Target sequence, an Smr domain-containing protein from an uncultured Gammaproteobacteria bacterium: MRYTKSGISGKMMNKMKRGHIDNVSELDLHGYTIKQTCEALSEFIYREQFEQFVRIIHGKGYRSDNKMSVLKTQVVNFLQQHPQVLAFHSCPPKDGGTGAIFALLKQ

Starting sequence of the 88-residue minibinder: GSYTVRKPTDGKTPDEVVDDLIEEVKSKYKVLDYKVRSMENKKKGSLNFLVIFNILVDEEEKLYALAFVFKIIKDGIAEASFFRMNIN

Computed backbone of the complex, before any changes:
Amino acid sequence: MRYTKSGISGKMMNKMKRGHIDNVSELDLHGYTIKQTCEALSEFIYREQFEQFVRIIHGKGYRSDNKMSVLKTQVVNFLQQHPQVLAFHSCPPKDGGTGAIFALLKQ
Amino acid sequence: GSYTVRKPTDGKTPDEVVDDLIEEVKSKYKVLDYKVRSMENKKKGSLNFLVIFNILVDEEEKLYALAFVFKIIKDGIAEASFFRMNIN
């Protein structure tokens, strides 16, 4: 899973893809409702607004047979729309794999 | 997507700018609740806000979050970005 706005370098996308990002704040949304997710993501990105990268953990969901979970879908939709989010990419296995996303924030 | 607007504050305080936003949203939507957060960016000299509204649209059947992320810089400019998400 990947998304980028214009002007984001391939080098930056590769950092997220490979997990070459140290000491990143994370938000664990496991078990959250859709409403709780929107509020938690808004608060988290606001709180971490001066960080370059964040990690969002959403889990793989109970429907993993080629369909995104409801939670993952909500997270992806949120991140695509958020004005401070410039890009995101699914984490490599060591950082949560398809159950987590690195997001690049506007500085 | 999201939308960005820049406009002068016209001499209003940051609290007045936020209050005007809240009243404008209430005039357009049925607002169930809202939250306001603020944080100073001392390096850029701005006051950054998050305002989240829970609103009802389409004959009160669809619940949306309407989020505003904006900053007020000391030159008297408000820069706002906002987006809306269905949260049913």
């Amino acid at each position: 899973m990947r998304y980028t706005k214009s002007g984001i370098s391939g080098k930056m996308m590769n950092k997220m893809k490979r997990g070459h990002i140290d000491n990143v704040s994370e938000l664990d949304l496991h078990g959250y409702t859709i409403k709780q997710t929107c509020e938690a993501l808004s608060e988290f990105i606001y709180r971490e607004q001066f960080e370059q990268f964040v990690r969002i953990i959403h889990g793989k969901g109970y429907r993993s047979d080629n369909k995104m979970s409801v939670l993952k879908t909500q997270v992806v939709n949120f991140l695509q729309q958020h004005p401070q989010v410039l890009a995101f990419h699914s984490c490599p296995p060591k950082d949560g794999g398809t159950g987590a996303i690195f997001a690049l924030l506007k500085q | 997507g999201s939308y960005t607007v820049r406009k002068p504050t016209d001499g209003k305080t940051p609290d007045e700018v936020v209050d005007d936003l809240i009243e404008e949203v209430k005039s357009k939507y049925k607002v169930l609740d809202y939250k306001v957060r603020s944080m100073e960016n001392k390096k850029k000299g701005s006051l950054n806000f998050l305002v989240i509204f829970n609103i009802l649209v389409d004959e009160e059947e669809k619940l949306y979050a309407l989020a505003f992320v904006f900053k007020i810089i000391k030159d008297g400019i408000a820069e706002a970005s906002f987006f809306r998400m269905n949260i049913n």

The site on the target is largely helical, running from I34 to Y46 and from Q74 to Q81, with loop residues Q49, F50, H82, P83, Q84 and Q107 alongside. The binder lays its strands across it: S38, M39 and N48 make backbone hydrogen bonds to target Y46, R37 forms a salt bridge with target E43, and F83 and M85 rest on target F78. Every structure and binding effect here is computed, and nothing has been measured. Each step mutates the baseline, meaning the best design so far, and is compared with it.

The first step, M39Q, leaves the binder about as likely to bind, by the model. On strand 2, methionine lies against target Y46 and F50. Glutamine keeps the packing and backbone hydrogen bond with Y46 but trades F50 for a hydrogen bond to target Q49. The exchange appears to be even, and the baseline keeps M39.

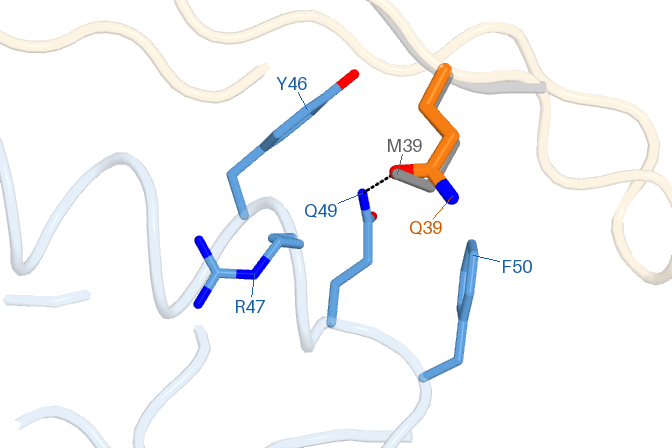
M39Q beside target Y46, Q49 and F50, with the old side chain gray, the new one orange and target residues blue, as in all the close-ups. In every panel, a dashed line is a polar contact in that particular model; only those that persist from model to model count as bonds in the text.

With F83K, the model finds binding less likely. This strand 5 phenylalanine nestles among target F78, Q81, H82 and P83, and the lysine variant cannot be placed reliably on the target. A flexible, charged side chain is probably a poor substitute for a flat ring among these ring-bearing neighbors. F83 stays.

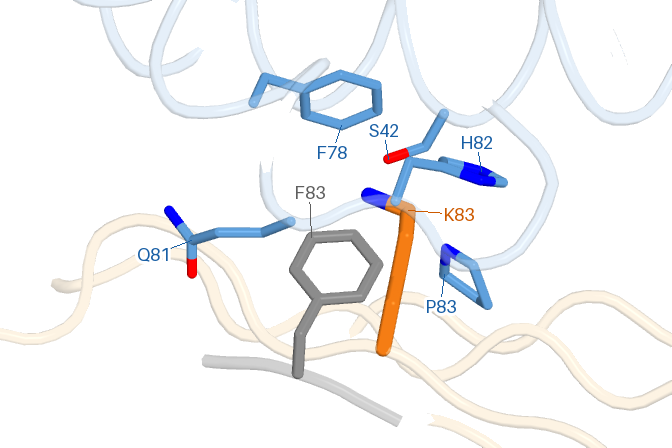
F83K with target F78, Q81, H82 and P83.

M39F lowers the predicted chance of binding and is dropped. An aromatic ring might seem a natural partner for target Y46 and F50, but the model finds no convincing arrangement for the complex. Since glutamine is tolerated here, the spot may need a slim, flexible side chain more than a hydrophobic one.

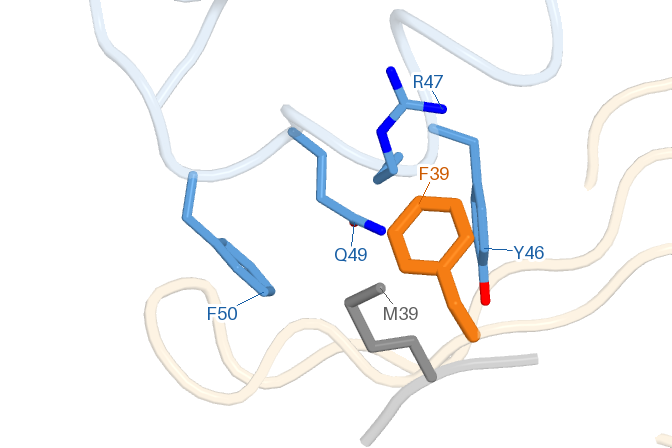
M39F, laid onto the earlier design's pose, near target Y46 and F50.

N54P+R84Q makes the design less likely to bind, by the model. Binder N54 only grazes target K35, and binder R84 only grazes target Q81, yet the variant has no dependable pose. Proline lacks a backbone NH and may disrupt strand 3, although the two mutations cannot be separated. Neither is kept.

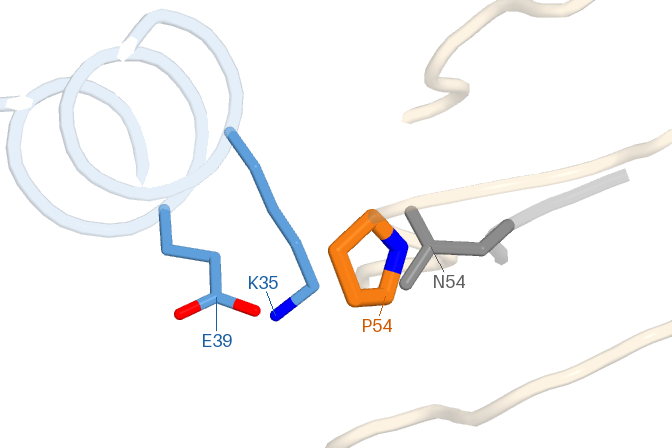
N54P near target K35 and E39.

After N48R+K71I+M85Q, the model rates the binder far more likely to bind. On strand 3, R48 repeats the asparagine's hydrogen bonds to target Y46 and Q49, while position 71 on strand 4 makes no lasting target contact before or after. The visible change is on strand 5. M85 rests on target N77 and F78, whereas Q85 lies against C38 and F78 and hydrogen-bonds to Q81 and to both the side chain and backbone of Q74.

An amide can donate and accept hydrogen bonds, which suits this glutamine-bearing helix. That makes M85Q the most plausible contributor, though it is not tested alone. Elsewhere, binder L66 settles against target K35 and E39, and binder K35 loses its salt bridge to target E39. All three mutations enter the baseline.

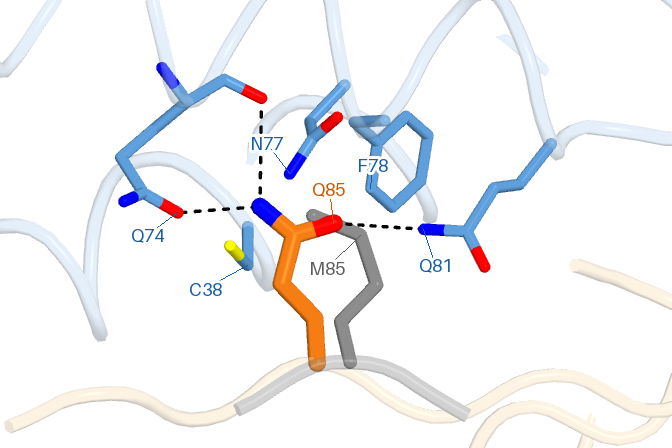
M85Q among target C38, Q74, N77, F78 and Q81.

S81W+F83V is far less likely to bind in the prediction. On strand 5, tryptophan touches target P83 just as serine does, gaining no new partner. Valine reaches only target Q81, giving up F78, H82 and P83, and binder Q85 loses its hydrogen bond to target Q81. Together with F83K, this suggests that the ring at binder position 83 matters. The baseline stands.

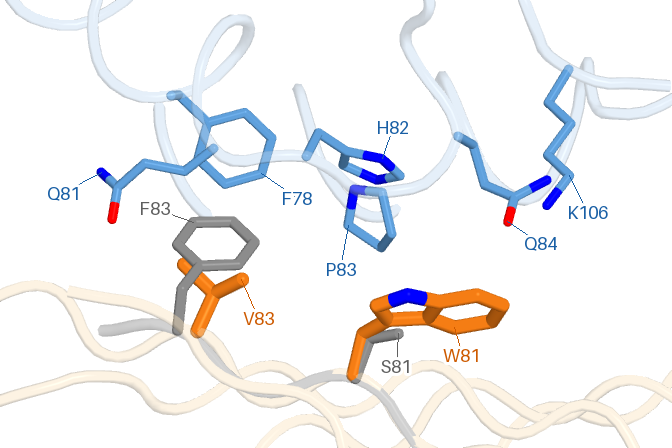
F83V and S81W with target F78, Q81, H82, P83 and Q84.

The step G1Q+I52Y+L66Y raises the modelled likelihood of binding. At the binder's tip, Q1 makes a backbone hydrogen bond to target Q81, which glycine only brushes. On strand 3, I52 hardly reaches the target, but Y52 lies against target E43 and hydrogen-bonds to it. On strand 4, Y66 adds hydrogen bonds to target K35 and E39 and extends the leucine's packing to C38. Tyrosine offers reach and a hydroxyl for this charged helix, but the credit cannot be divided here. All three carry forward.

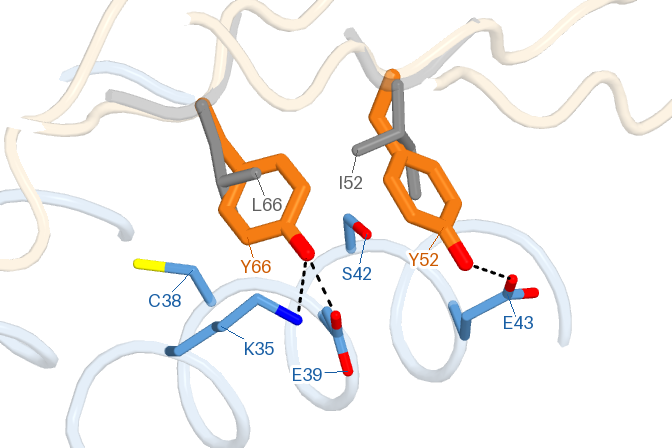
L66Y and I52Y along target K35, C38, E39, S42 and E43.

For L50M+F83L+Q85F, predicted binding becomes much less likely. M50 on strand 3 covers target S42 and Y46 as leucine does. Binder L83, like valine earlier, holds on to target Q81 alone. F85 sits against target C38, N77, F78 and Q81 but makes none of the glutamine's hydrogen bonds. The losses on strand 5 probably explain the result, and the set is discarded.

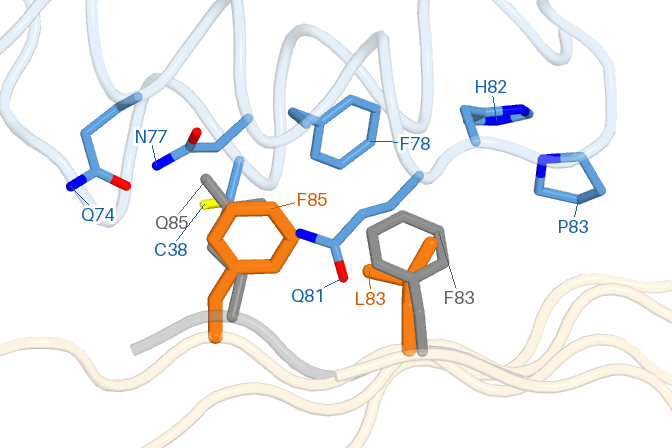
Q85F and F83L with target C38, Q74, F78, Q81 and H82.

R37E+L50H+Q85L leaves the design far less likely to bind, by the model, with no trustworthy pose. Each mutation has a possible cost. Binder E37 puts a negative charge where arginine pairs with target E43, H50 brings a polar ring to the leucine's place against target S42 and Y46, and L85 has no amide for target Q74 and Q81. Their shares are unknown, and none is adopted.

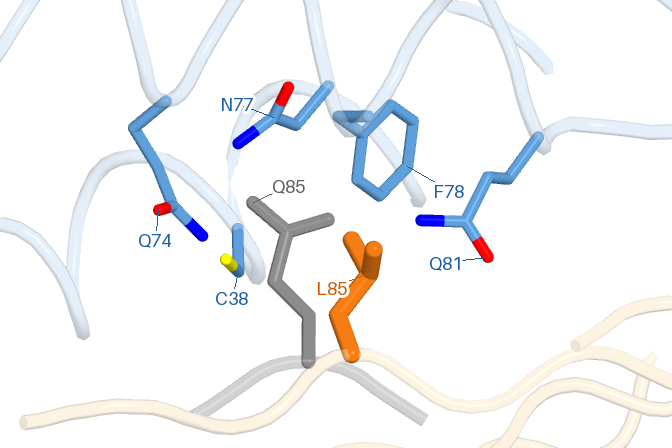
Q85L near target C38, Q74, F78 and Q81.

With F49S+Y66L, the binder is more likely to bind, according to the model. Position 49 on strand 3 only skims target Y46 with either side chain. The restored L66 touches just target C38, giving up the tyrosine's hydrogen bonds to K35 and E39, while binder Y52 now also rests on target E39. The contacts do not readily explain the gain, though the smaller residue may leave Y52 more room. This becomes the baseline.

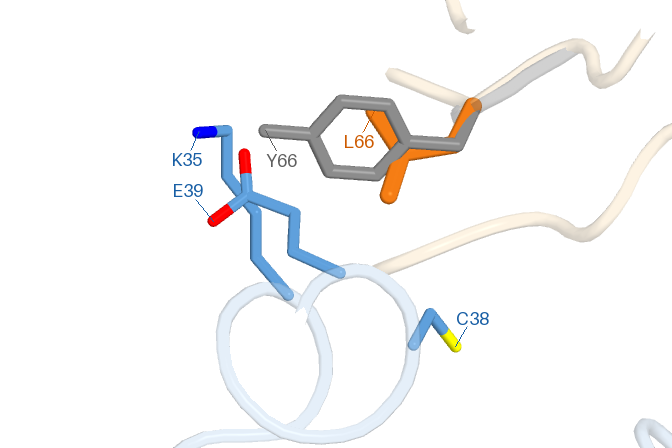
Y66L beside target K35, C38 and E39.

K44A+I72W sharply reduces the predicted chance of binding, and the model cannot settle on a pose. Alanine removes the loop lysine that hydrogen-bonds to the backbone of target Q107. Tryptophan adds bulk on strand 4, where isoleucine just reaches target Q84. Either the lost bond or crowding could be responsible, and both original residues stay.

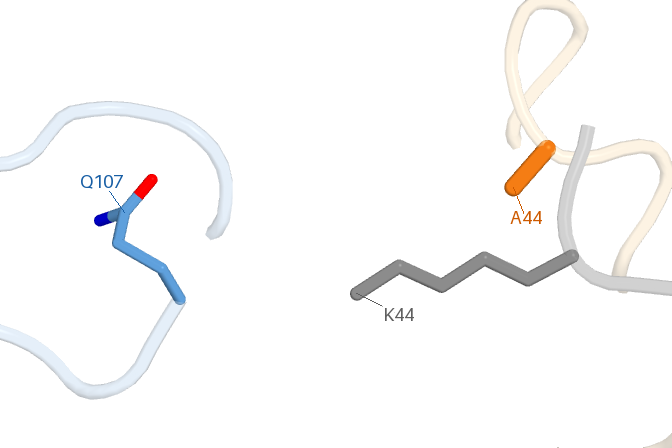
K44A near target Q107.

N54Y+L66Y is about as likely to bind as the baseline, by the model. Binder Y54 now leans on target K35, and Y66 recovers its hydrogen bonds to target K35 and E39. Meanwhile binder Q85 loses its contact with target C38 and its hydrogen bonds to Q81 and the F78 backbone. Gains on one helix may be offset on the other, and the baseline is unchanged.

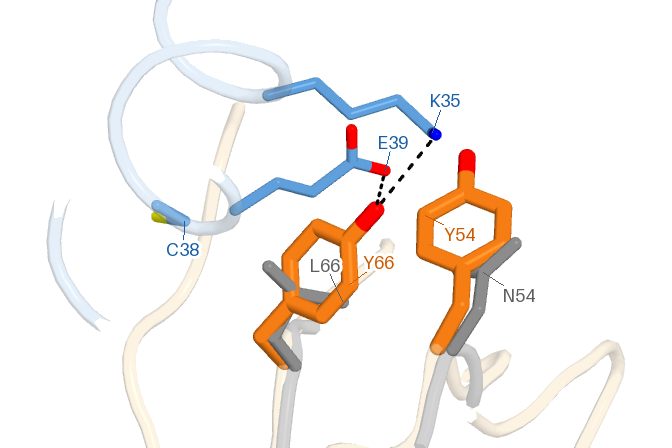
L66Y and N54Y beside target K35, C38 and E39.

The model judges M39K+I72T+Q85Y far less likely to bind. Binder K39 preserves the methionine's contacts with target Y46 and F50, and T72 gives up only a marginal touch on target Q84. Y85 lies against target C38, N77 and F78, but its hydroxyl replaces none of the glutamine's hydrogen bonds. Suspicion again falls on position 85, without proof, and the mutations are set aside.

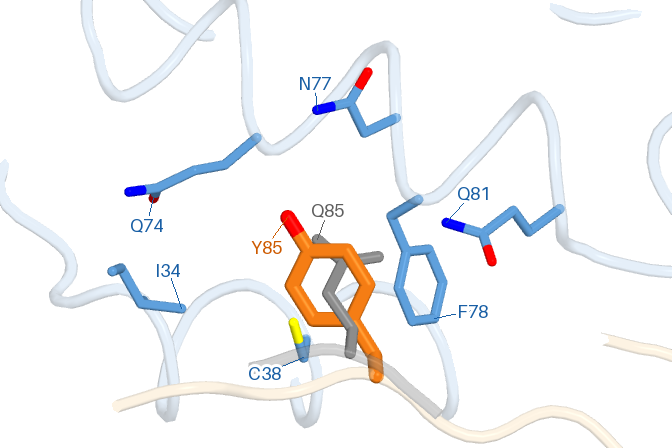
Q85Y among target C38, Q74, N77, F78 and Q81.

Y52R+K62G+Y64E makes binding less likely in the model. Binder positions 62 and 64, on strand 4, have no persistent target contact in either form. R52 forms a salt bridge with target E39 but gives up the tyrosine's packing on E39 and E43 and its hydrogen bond to E43. The new charge pair is evidently not enough for this combination, which is not kept.

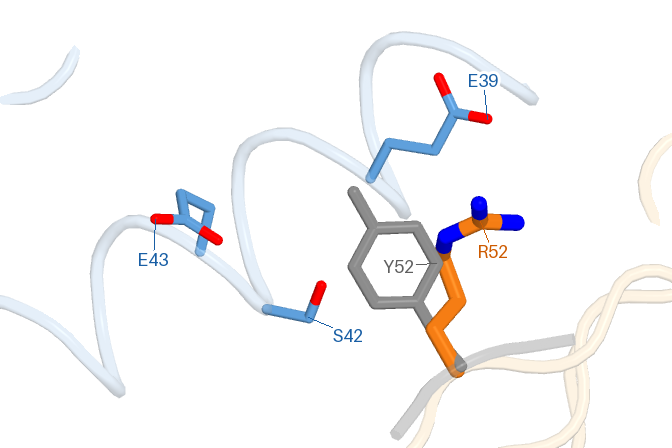
Y52R facing target E39, S42 and E43.

L66Y on its own is far less likely to bind, by the model, so L66 stays. This time the tyrosine touches target C38 and E39 without hydrogen bonds. Binder Y52 loses its contact with target E39, and binder Q85 loses its bond to the backbone of target F78. The two tyrosines may compete for space around E39.

The result also sheds light on earlier steps. Restoring leucine probably drives the gain from F49S+Y66L, and G1Q+I52Y+L66Y may succeed despite Y66. N54Y appears to compensate for Y66 when the two come together.

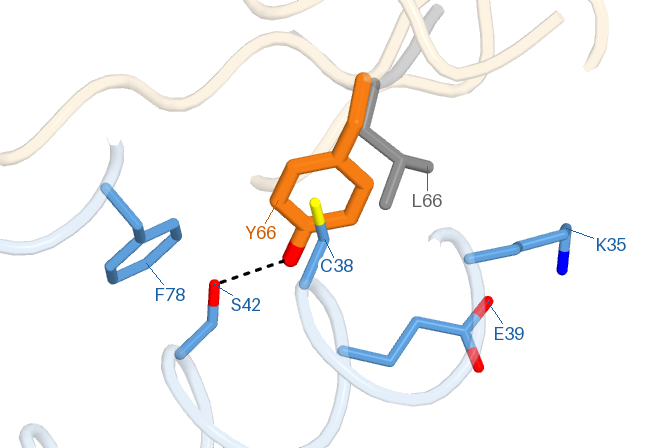
L66Y with target K35, C38, E39, S42 and F78.

Taken alone, Y52R lowers the computed likelihood of binding. The arginine rests on target E39, with no salt bridge this time, and loses E43. The mutation is therefore unfavorable even without K62G and Y64E, and an opposite charge does not by itself appear to suit this acidic patch. Y52 is retained.

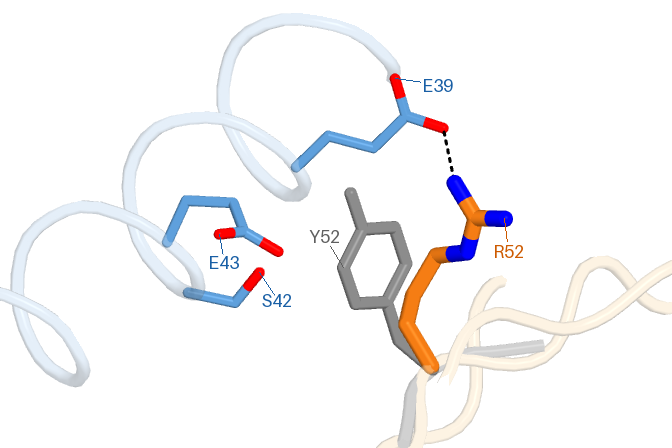
Y52R alone, beside target E39, S42 and E43.

Y52T gives a binder that the model considers less likely to bind. Threonine has a hydroxyl but only brushes target S42, leaving E39 and E43 behind. Isoleucine and arginine also fail to hold E43 in their respective baselines or variants, which suggests that tyrosine works by combining reach, a flat face and a well-placed hydroxyl. The baseline keeps it.

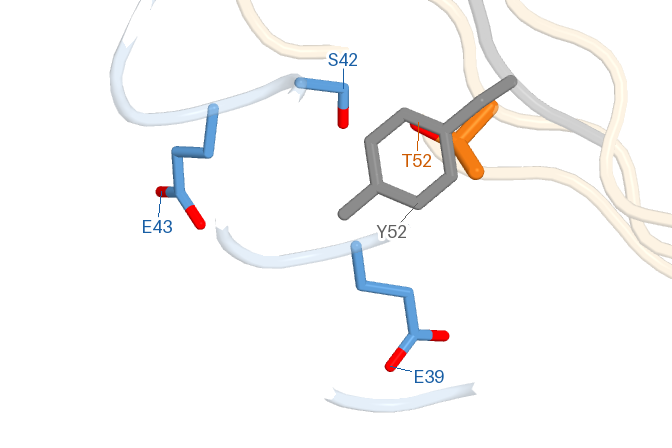
Y52T near target E39, S42 and E43.

With F70V, the design is more likely to bind, by the model. On strand 4, phenylalanine lies against target H82 and P83, while valine keeps only P83. Binder F83 then regains its contact with target H82, although binder R37 loses a backbone hydrogen bond to target Y46. Less bulk may let F83 seat better, but that contact also returns in the less favorable position 52 variants, so it is not a full explanation. V70 joins the baseline.

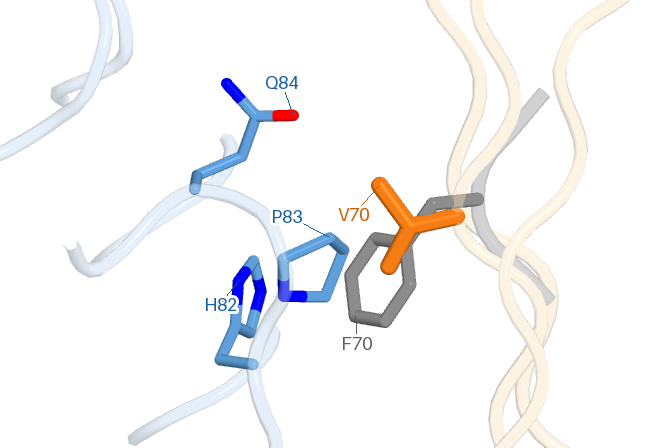
F70V beside target H82, P83 and Q84.

The best design overall carries G1Q+N48R+F49S+I52Y+F70V+K71I+M85Q. By the model, it is far more likely to bind than the starting design, and its interface is predicted with confidence.

Final sequence: QSYTVRKPTDGKTPDEVVDDLIEEVKSKYKVLDYKVRSMENKKKGSLRSLVYFNILVDEEEKLYALAFVVIIIKDGIAEASFFRQNIN

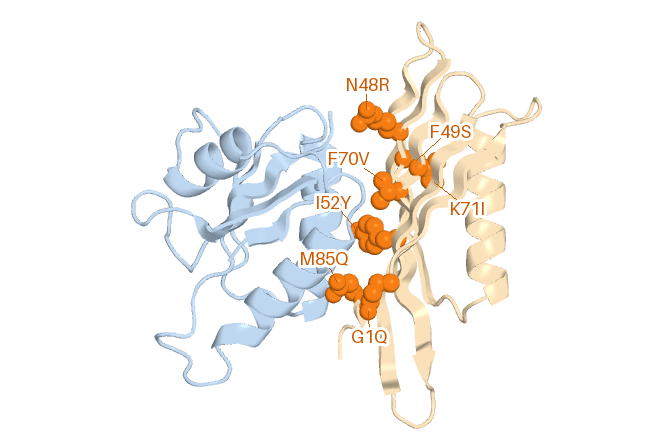
The whole final complex, with the target pale blue, the binder pale orange and the side chains that differ from the start as orange spheres.

For this target, the predictions favor a binder that grips target Y46 through backbone hydrogen bonds from S38, M39 and R48, with L50 packed alongside and a slim, flexible side chain at position 39. Along the target's acidic helix, they favor binder R37 paired with E43 and a tyrosine at position 52 spanning E39 and E43. Around target F78, they favor phenylalanine at binder position 83 and, on evidence from combined mutations only, glutamine at 85 to hydrogen-bond with target Q74. Binder F68 also covers target C38, S42 and F78, and binder I87 covers target I34 and K35, though neither is varied.

Moderate aliphatic side chains fare best nearby, with leucine at binder position 66 and valine at 70. The predictions argue against phenylalanine at 39, arginine or threonine at 52, tyrosine added alone at 66 and lysine at 83. More tentatively, they also argue against aliphatic residues at 83, and against hydrophobic or aromatic replacements for the amide at 85.